# An antibody Fv against a bacterial 4Fe-4S dicluster protein

The target, a bacterial 4Fe-4S dicluster domain-containing protein, has the sequence: MGRFKISVNPEGCDGCAICLDVCPRGVFELESEKAVVSNAEKCENCTACFKQCPQKVISIGVPIENFYQ

The starting antibody Fv has the sequence: VH: QVQLVQSGGEVKKPGASVKVSCKASGYTFPYDLISWVRQAPGQGLEWMGWIDPTDGETNYEQKFQGRVTMTTDTSTGTAYMELRSLTSDDTAVYYCARGKRLPSSKAPSNARAVWGQGTTVTVSS VL: DIQLTQSPDSLAVSLGERATINCKSSQSLLYSRLKRNLLAWYQQKPGQPPKLLIYWASSRKSGVPDRFSGSGSGTDFTLTISSLQAEDVAVYYCQQSLSTPYTFGGGTKVDIK

The predicted pose of the binder on its target:
Amino acid sequence: MGRFKISVNPEGCDGCAICLDVCPRGVFELESEKAVVSNAEKCENCTACFKQCPQKVISIGVPIENFYQ
Amino acid sequence: QVQLVQSGGEVKKPGASVKVSCKASGYTFPYDLISWVRQAPGQGLEWMGWIDPTDGETNYEQKFQGRVTMTTDTSTGTAYMELRSLTSDDTAVYYCARGKRLPSSKAPSNARAVWGQGTTVTVSS
Amino acid sequence: DIQLTQSPDSLAVSLGERATINCKSSQSLLYSRLKRNLLAWYQQKPGQPPKLLIYWASSRKSGVPDRFSGSGSGTDFTLTISSLQAEDVAVYYCQQSLSTPYTFGGGTKVDIK
Repeated sequence: MGRFKISVNPEGCDGCAICLDVCPRGVFELESEKAVVSNAEKCENCTACFKQCPQKVISIGVPIENFYQ
Repeated sequence: QVQLVQSGGEVKKPGASVKVSCKASGYTFPYDLISWVRQAPGQGLEWMGWIDPTDGETNYEQKFQGRVTMTTDTSTGTAYMELRSLTSDDTAVYYCARGKRLPSSKAPSNARAVWGQGTTVTVSS
Repeated sequence: DIQLTQSPDSLAVSLGERATINCKSSQSLLYSRLKRNLLAWYQQKPGQPPKLLIYWASSRKSGVPDRFSGSGSGTDFTLTISSLQAEDVAVYYCQQSLSTPYTFGGGTKVDIK
């Protein structure tokens, strides 16, 4: 319904909190040393978290977008 | 798992320089900071500065500015700390530490901080 | 610069008893973007590098025993060892990472009584 899907792959996340730091909308929180999406509805699709995640474990949008360059 | 291995201990005379190496084993990450901390015999920990290996940006504690140079060689995964114009007050164990930085503040995140084994530098006449 | 004052300078605690170490900061350590206090606790045993125990005031690093806990906010922070073990004899340091220079506390030596 117009919401962006945003997710974190927990297997690759190392808990560095960079995504929490760069997100202006408070989309992420830390649980058990991993970033989790807690407020997906607040996402503005700015992509800062995706671009700056050193582990490259953040996906934004529908799964099809993750397959295109 | 990143491990940090530092170069061996050194004995120096006053006025000399020392260059300590810190080699990371394993994969290097963007947004890493390499920090340097020293500890004089019987004393506490003293922060010296950090270097960001991605762009070479440094931040030195004021007492070391002008005497310290921190560098990295990304092709080998090695960080270096050079301290010049040594005095007996510089006798210490020198540690490197590695962790990610927070982009907005440049503060270390510390979630995955790893320390080297330490390098003893002795400055004596 | 942010000053960190640890107390006590040393303490002796019987095996299995509680050890409490305080760290007081000259300024709030709250980092608003994370809603976390940027204070870490390290353990250092003789001849070894410091070992991170607690980050962000209360987050225990993976592999650190449950008996270690951190608490506090703003300017006042506490490291608690709920049941002291022989291997916990060490010097403990707090460090702030809110503002450079990332200063350490003076250290607290913990011994067995």

The site on the target includes helical residues Ile18, Leu20, Asp21, Val22 and Gln52, strand residues Glu29 and Leu30, and loop residues Asp14 to Ala17, Pro54 and Gln55. Numbering runs sequentially along each chain, not by an antibody convention. All structures and binding effects here are predicted from modelled interfaces rather than measured. Each step is compared with the parent sequence, the best design up to that point.

Step 1. The edits are light-chain tyrosine 31 to asparagine and leucine 34 to tyrosine. Tyr31 hydrogen-bonds to target Asp21, and Leu34 rests on target Ala17 and Leu20. The predicted verdict is reduced binding, and the parent stays. No reliable pose emerges. Asparagine may be too short to reach the carboxylate, or tyrosine too bulky for the nonpolar patch.

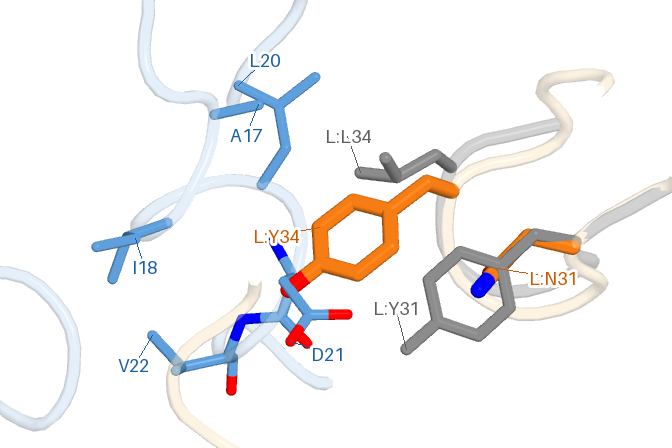
Light-chain leucine 34 to tyrosine and tyrosine 31 to asparagine, overlaid on the parent's pose near target Ala17, Leu20 and Asp21, with old side chains gray, new ones orange and target residues blue. Here and below, any dashes link polar atoms that lie close in one sampled model; the discussion ignores those that don't recur across predictions.

Step 2. Heavy-chain lysine 100 goes to arginine and proline 103 to threonine, and light-chain tryptophan 56 to isoleucine. Lys100 pairs with target Asp14 and touches Pro54, Pro103 lies against target Ile18, Asp21 and Val22, and Trp56 covers target Ala17 and Leu30. Once these edits are introduced, the modelled interaction weakens, so they are dropped. The pose is uncertain. Arginine keeps the charge, but removing two rings may cost nonpolar contact.

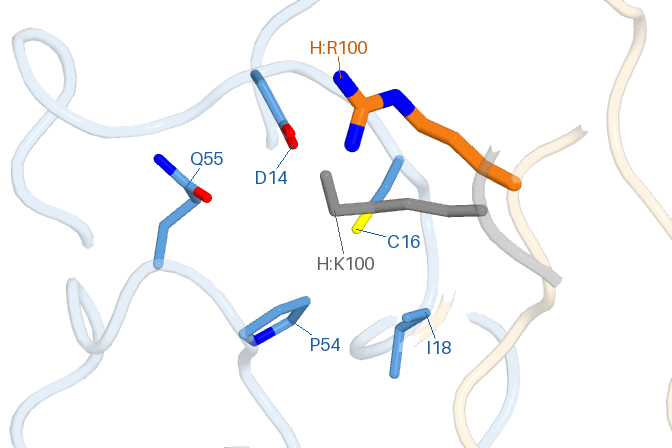
Heavy-chain lysine 100 to arginine, overlaid on the parent's pose near target Asp14 and Pro54.

Step 3. Heavy-chain tyrosine 31, which leans on target Gln52, goes to glutamine, and lysine 100, the partner of target Asp14, to tyrosine. The computed reading is a probable gain in affinity, and this becomes the parent sequence. Gln31 hydrogen-bonds to the target's Gln52 backbone and also touches Ile18 and Pro54. Tyr100 hydrogen-bonds to target Asp14 and Gln55 while contacting Cys16, Ile18 and Pro54. Together, broader packing and new hydrogen bonds seem to outweigh the lost salt bridge.

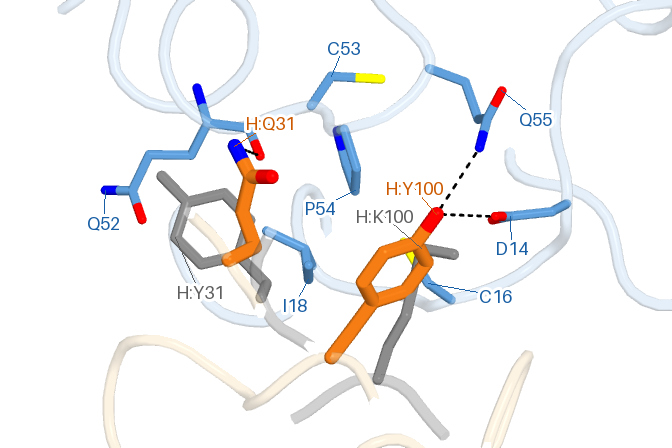
Heavy-chain lysine 100 to tyrosine and tyrosine 31 to glutamine, with target Asp14, Ile18, Gln52, Pro54 and Gln55.

Step 4. Heavy-chain proline 108, which has no lasting target contact, goes to isoleucine, as does light-chain leucine 34, beside target Ala17 and Leu20. The predicted verdict is greatly reduced binding, and the parent stands. The complex cannot be placed with confidence, and the old contacts do not explain so large a loss.

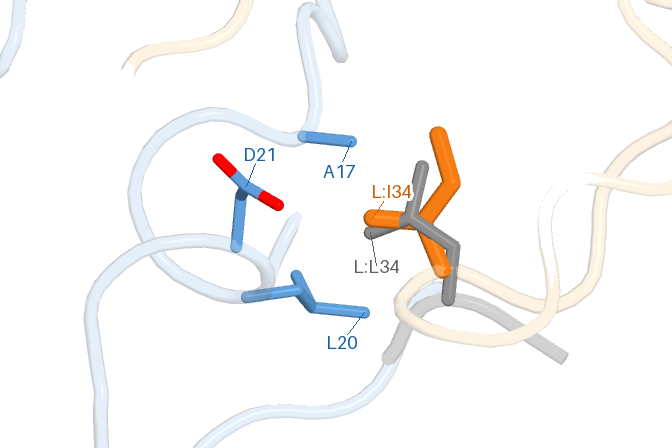
Light-chain leucine 34 to isoleucine, with target Ala17, Leu20 and Asp21.

Step 5. Heavy-chain arginine 112, now only grazing target Asp14, goes to lysine. Light-chain tyrosine 31, bonded to target Asp21, goes to phenylalanine, and arginine 36, against target Leu30, to isoleucine. With these edits, the modelled interaction weakens sharply, and none is kept. There is no dependable pose. Like asparagine in step 1, phenylalanine may fail to replace the tyrosine's hydrogen bond, here for lack of a hydroxyl.

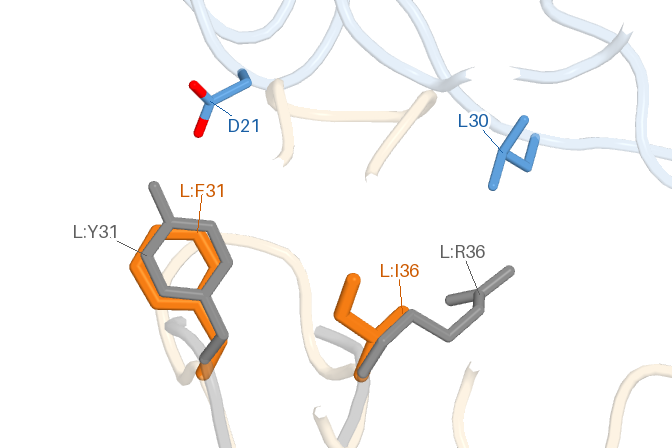
Light-chain tyrosine 31 to phenylalanine and arginine 36 to isoleucine, overlaid on the parent's pose near target Asp21 and Leu30.

Step 6. Heavy-chain tyrosine 100 goes to phenylalanine, light-chain arginine 36 to asparagine and light-chain tryptophan 56 to tyrosine. Tyr100 bonds to target Asp14 and Gln55, Arg36 touches target Leu30, and Trp56 spans target Cys16, Ala17 and Leu30. The computed reading is a probable large loss in affinity, so the parent remains. The pose is unresolved. The missing hydroxyl and the smaller light-chain side chains could each contribute.

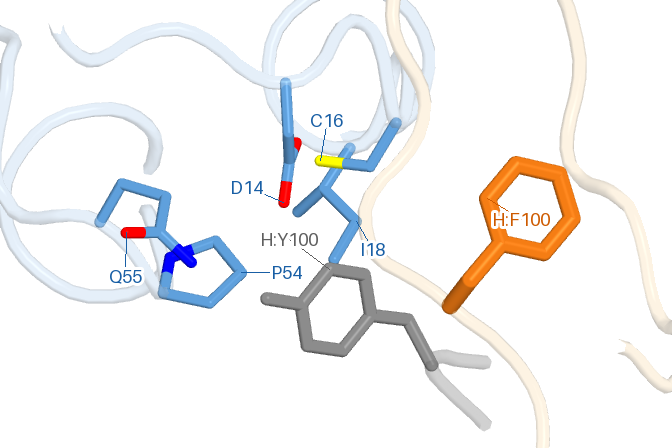
Heavy-chain tyrosine 100 to phenylalanine, overlaid on the parent's pose near target Asp14 and Gln55.

Step 7. Heavy-chain leucine 102 goes to valine, proline 103 to glycine and serine 104 to arginine. All three meet target Asp21, the serine through hydrogen bonds, and the proline also reaches Ile18 and Val22. The predicted verdict is much poorer binding, and the edits are discarded. No trustworthy pose results. Glycine removes both a packing surface and a backbone constraint, which may unsettle this part of CDR-H3.

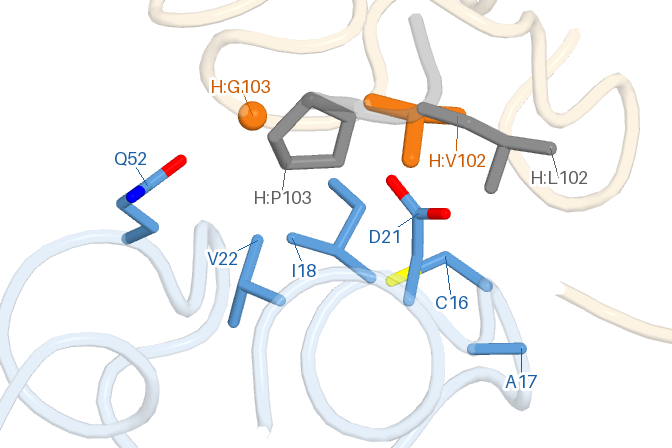
Heavy-chain proline 103 to glycine and leucine 102 to valine, with target Ile18, Asp21 and Val22.

Step 8. Heavy-chain phenylalanine 29, against target Pro54, goes to tyrosine, and alanine 111, against target Cys16, to lysine. Once the pair is introduced, the modelled interaction weakens, and the parent is retained. Tyr29 adds no contact. Lys111 bonds to the target's Asp14 backbone and touches Gly15 and Cys16, while light-chain Lys35 pairs with target Glu29. However, target Asp21 loses a hydrogen bond from heavy-chain Ser104 and its salt bridge with light-chain Arg33, and light-chain Leu34 leaves target Leu20. These losses may outweigh the gains.

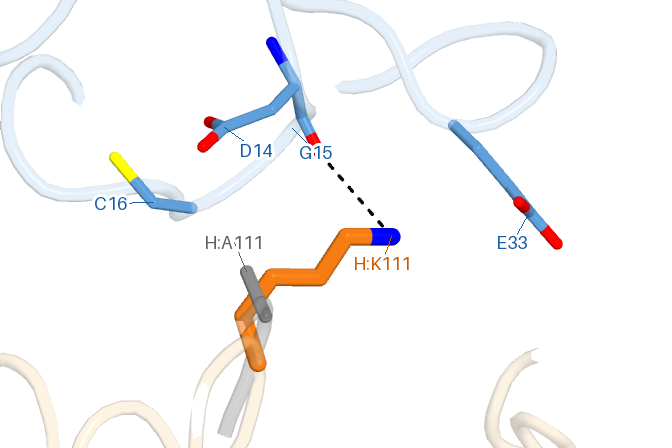
Heavy-chain alanine 111 to lysine, with target Asp14, Gly15 and Cys16.

Step 9. Heavy-chain proline 103, against target Ile18, Asp21 and Val22, goes to valine, and serine 109, against target Cys16, to glutamine. The computed reading is a probable steep loss in affinity, and neither edit survives. The pose is unreliable. Valine is nonpolar but lacks proline's ring, so loop shape may matter, although the longer glutamine could also crowd the interface.

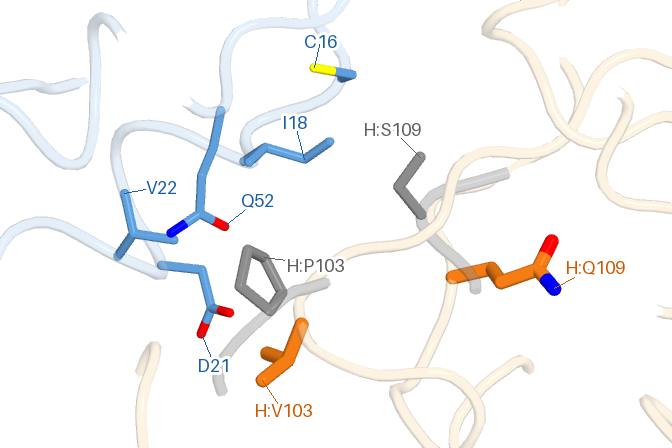
Heavy-chain proline 103 to valine and serine 109 to glutamine, with target Cys16, Ile18, Asp21 and Val22.

Step 10. Heavy-chain serine 104, hydrogen-bonded to target Asp21, goes to methionine, and light-chain leucine 34, on target Ala17 and Leu20, to isoleucine. The predicted verdict is improved binding, and both edits enter the parent sequence. Met104 keeps a backbone hydrogen bond to target Asp21 and lies against it, while Ile34 adds Asp21 to the leucine's contacts. Heavy-chain Leu102 now meets target Ala17, and heavy-chain Ser109 bonds to the target's Cys16 backbone. Closer packing apparently compensates for the serine hydroxyl. Ile34 also appeared in step 4, so its value seems to depend on its company.

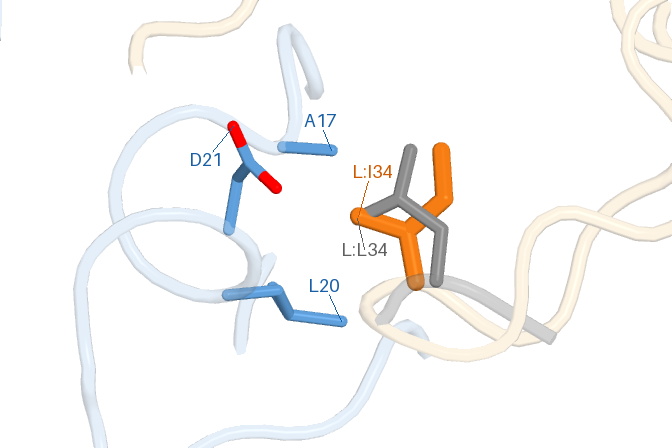
Light-chain leucine 34 to isoleucine, with target Ala17, Leu20 and Asp21.

Step 11. Heavy-chain alanine 111, which brushes target Asp14, goes to valine, and light-chain isoleucine 34, on target Ala17, Leu20 and Asp21, to phenylalanine. With both in place, the modelled interaction weakens markedly, and the parent holds. The pose shifts, Val111 only skims target Asp14 and Gly15, and Phe34 retains just target Leu20. As with tyrosine in step 1, an aromatic ring may be too large here.

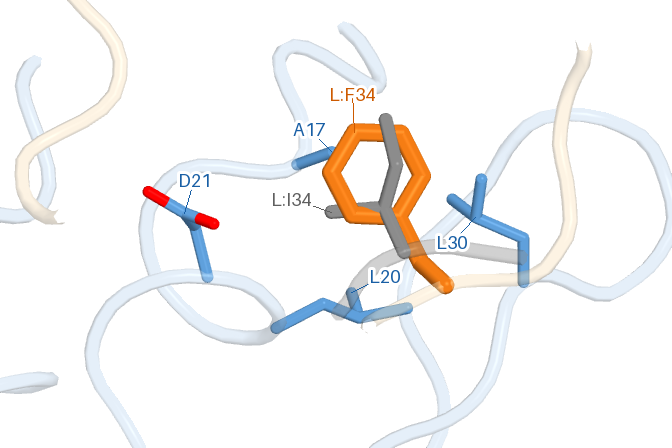
Light-chain isoleucine 34 to phenylalanine, with target Ala17, Leu20 and Asp21.

Step 12. Heavy-chain phenylalanine 29, on target Pro54, goes to leucine. Heavy-chain tyrosine 100, which spans target Asp14, Cys16, Ile18, Pro54 and Gln55, goes to serine. The computed reading is a probable loss in affinity, and the edits are set aside. Leu29 still meets target Pro54, but Ser100 scarcely reaches target Ile18, and heavy-chain Gln31 loses that residue. A hydroxyl seems of little use without the ring that positions it.

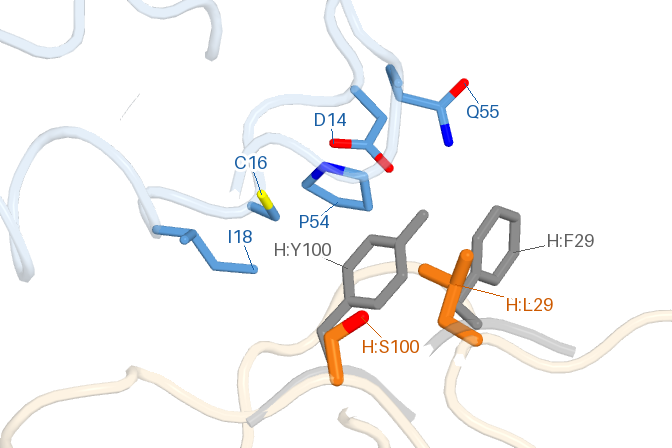
Heavy-chain tyrosine 100 to serine and phenylalanine 29 to leucine, with target Asp14, Ile18, Pro54 and Gln55.

Step 13. Heavy-chain phenylalanine 29 goes to tyrosine, proline 108 to isoleucine and alanine 111 to lysine. Phe29 touches target Pro54, Pro108 makes no stable contact, and Ala111 brushes target Asp14. The predicted verdict is improved binding, and all three are carried forward. Tyr29 now bonds to target Asp14 and contacts Cys16, Ile18 and Pro54. Heavy-chain Tyr100 gives up target Asp14, Pro54 and Gln55 and bonds to the Cys16 backbone instead. Lys111 engages the target as in step 8, heavy-chain Met104 gains target Val22, and Ile108 stays off the target. The contrast with step 8 suggests that Ile108, the step 10 edits, or both allow the tyrosines to rearrange.

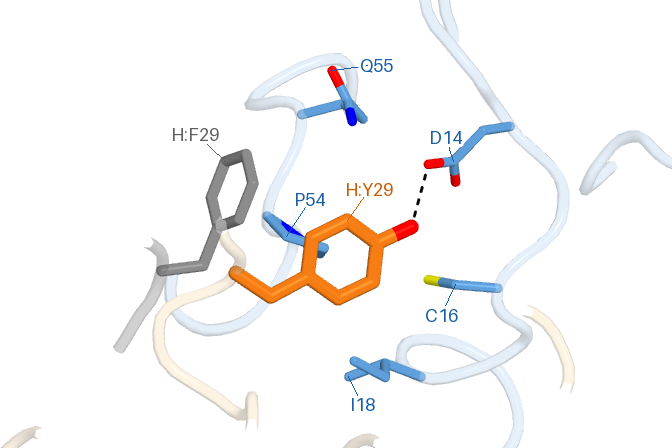
Heavy-chain phenylalanine 29 to tyrosine, with target Asp14, Cys16, Ile18 and Pro54.

Step 14. Heavy-chain tyrosine 29, bonded to target Asp14, goes to arginine, and heavy-chain arginine 101, at the edge of target Ile18, to tyrosine. Light-chain arginine 36, on target Leu30, goes to glycine. Once these are introduced, the modelled interaction weakens greatly, and the parent stays. Arg29 forms no salt bridge and only grazes target Pro54 and Gln55, Tyr101 remains peripheral, and Gly36 loses contact. Heavy-chain Tyr100 returns to target Asp14, but this apparently cannot make up for the lost packing.

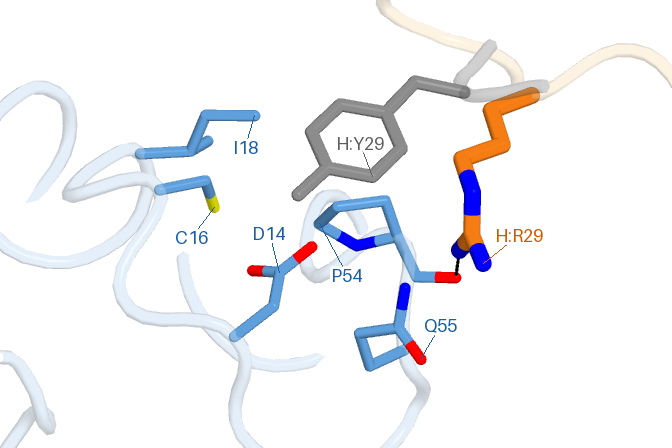
Heavy-chain tyrosine 29 to arginine, with target Asp14, Pro54 and Gln55.

Step 15. Heavy-chain tyrosine 100, which contacts target Cys16 and Ile18, goes to valine, and arginine 101, skimming target Ile18, to serine. The computed reading is probably lower affinity, so neither is adopted. Ser101 stays marginal, and Val100 keeps both packing partners but not the bond to the target's Cys16 backbone. Light-chain Lys35 also loses its salt bridge with target Glu29. These polar losses may account for the decline.

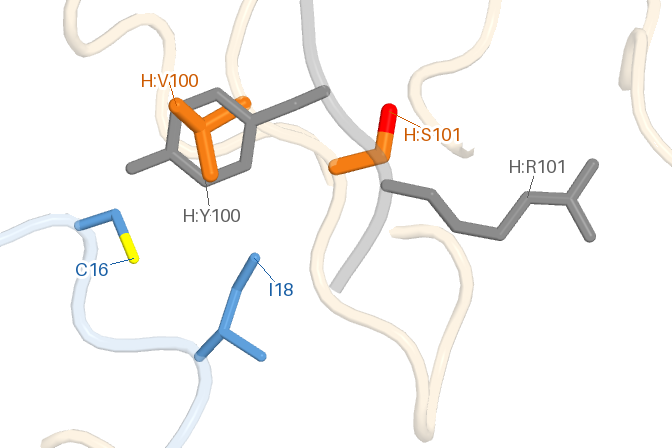
Heavy-chain tyrosine 100 to valine and arginine 101 to serine, with target Cys16 and Ile18.

Step 16. Heavy-chain arginine 101, at the fringe of target Ile18, goes to tyrosine, and light-chain tyrosine 31, bonded to and lying against target Asp21, to lysine. The predicted verdict is reduced binding, and the parent is kept. Tyr101 remains peripheral, and Lys31 makes no lasting contact despite its complementary charge. Heavy-chain Leu102 and Ser105 gain contacts, while heavy-chain Pro103 leaves target Ile18. A rigid ring probably presents a donor to target Asp21 better than a flexible chain does.

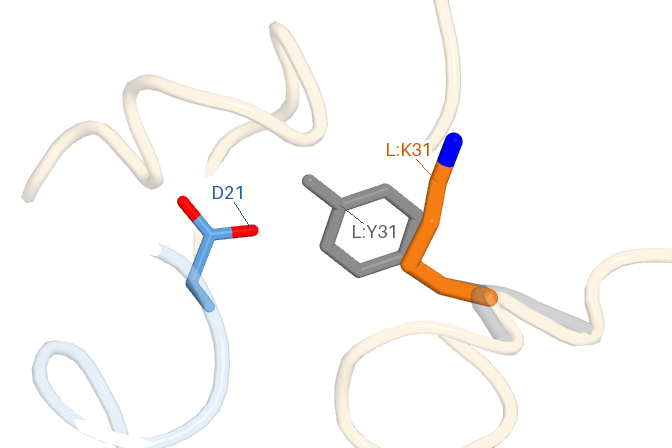
Light-chain tyrosine 31 to lysine, with target Asp21.

Step 17. Heavy-chain tyrosine 29 goes to arginine, proline 30 to serine and proline 103 to aspartate. Tyr29 reaches from target Asp14 to Pro54, Pro30 touches target Pro54, and Pro103 meets target Ile18, Val22 and Gln52. With these edits, the modelled interaction weakens severely, and they are rejected. No clear pose is found. Losing three rings and placing a carboxylate against nonpolar residues are plausible causes.

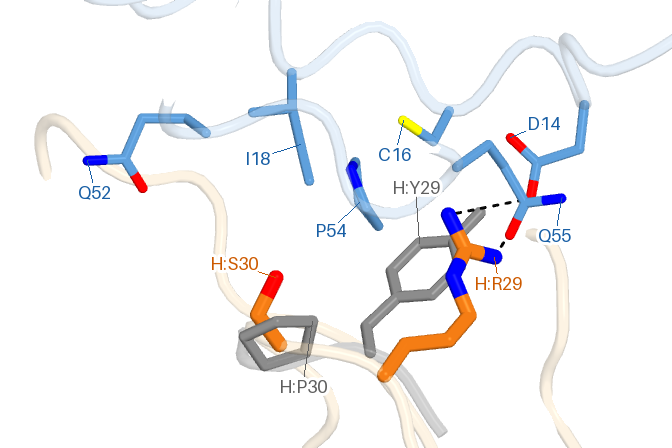
Heavy-chain tyrosine 29 to arginine and proline 30 to serine, with target Asp14, Ile18 and Pro54.

Step 18. Heavy-chain tyrosines 27 and 29, which bond to the target's Pro54 backbone and Asp14 respectively, each go to phenylalanine. Light-chain tryptophan 56, over target Cys16, Ala17 and Leu30, goes to aspartate. The computed reading is a probable large loss in affinity, and the parent stands. The pose is again uncertain. Two hydroxyls disappear and a charge faces a nonpolar patch, and either could be responsible.

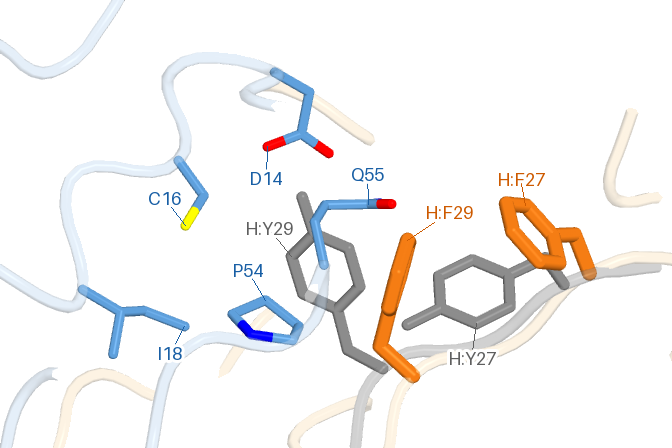
Heavy-chain tyrosines 27 and 29 to phenylalanine, overlaid on the parent's pose near target Asp14 and Pro54.

The best design comes from step 13 and includes the edits of steps 3 and 10. Its modelled interface is confident, and it is predicted to bind far better than the start. Its sequence is: VH: QVQLVQSGGEVKKPGASVKVSCKASGYTYPQDLISWVRQAPGQGLEWMGWIDPTDGETNYEQKFQGRVTMTTDTSTGTAYMELRSLTSDDTAVYYCARGYRLPMSKAISNKRAVWGQGTTVTVSS VL: DIQLTQSPDSLAVSLGERATINCKSSQSLLYSRIKRNLLAWYQQKPGQPPKLLIYWASSRKSGVPDRFSGSGSGTDFTLTISSLQAEDVAVYYCQQSLSTPYTFGGGTKVDIK

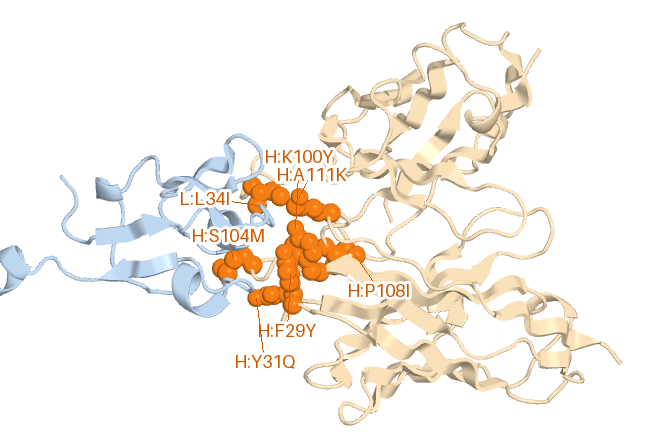
The whole final complex, with the target pale blue, the binder pale orange and side chains that differ from the start as orange spheres.

For the target surface formed by Asp14, Cys16, Ile18 and Pro54, the predictions favor side chains that both pack and hydrogen-bond, namely tyrosines at heavy-chain 29 and 100. Around them, heavy-chain Tyr27 and Gln31 bond to the target backbone at Pro54 and Gln52, and heavy-chain Lys111 to the backbone at Asp14. Target Asp21 is best served by light-chain Tyr31 and Arg33 and the backbone of heavy-chain Met104, and target Glu29 pairs with light-chain Lys35. The nonpolar patches favor proline at heavy-chain 103, a branched aliphatic residue at light-chain 34 and tryptophan at light-chain 56, with light-chain Arg36 alongside on target Leu30.

The predictions disfavor aromatic bulk at light-chain 34, carboxylates against the nonpolar patches, and trading an interface tyrosine for a positive charge merely because an aspartate is near. Every step changes several residues, so these preferences are inferred from combinations, and an edit that fares poorly in one setting can belong to a better design in another.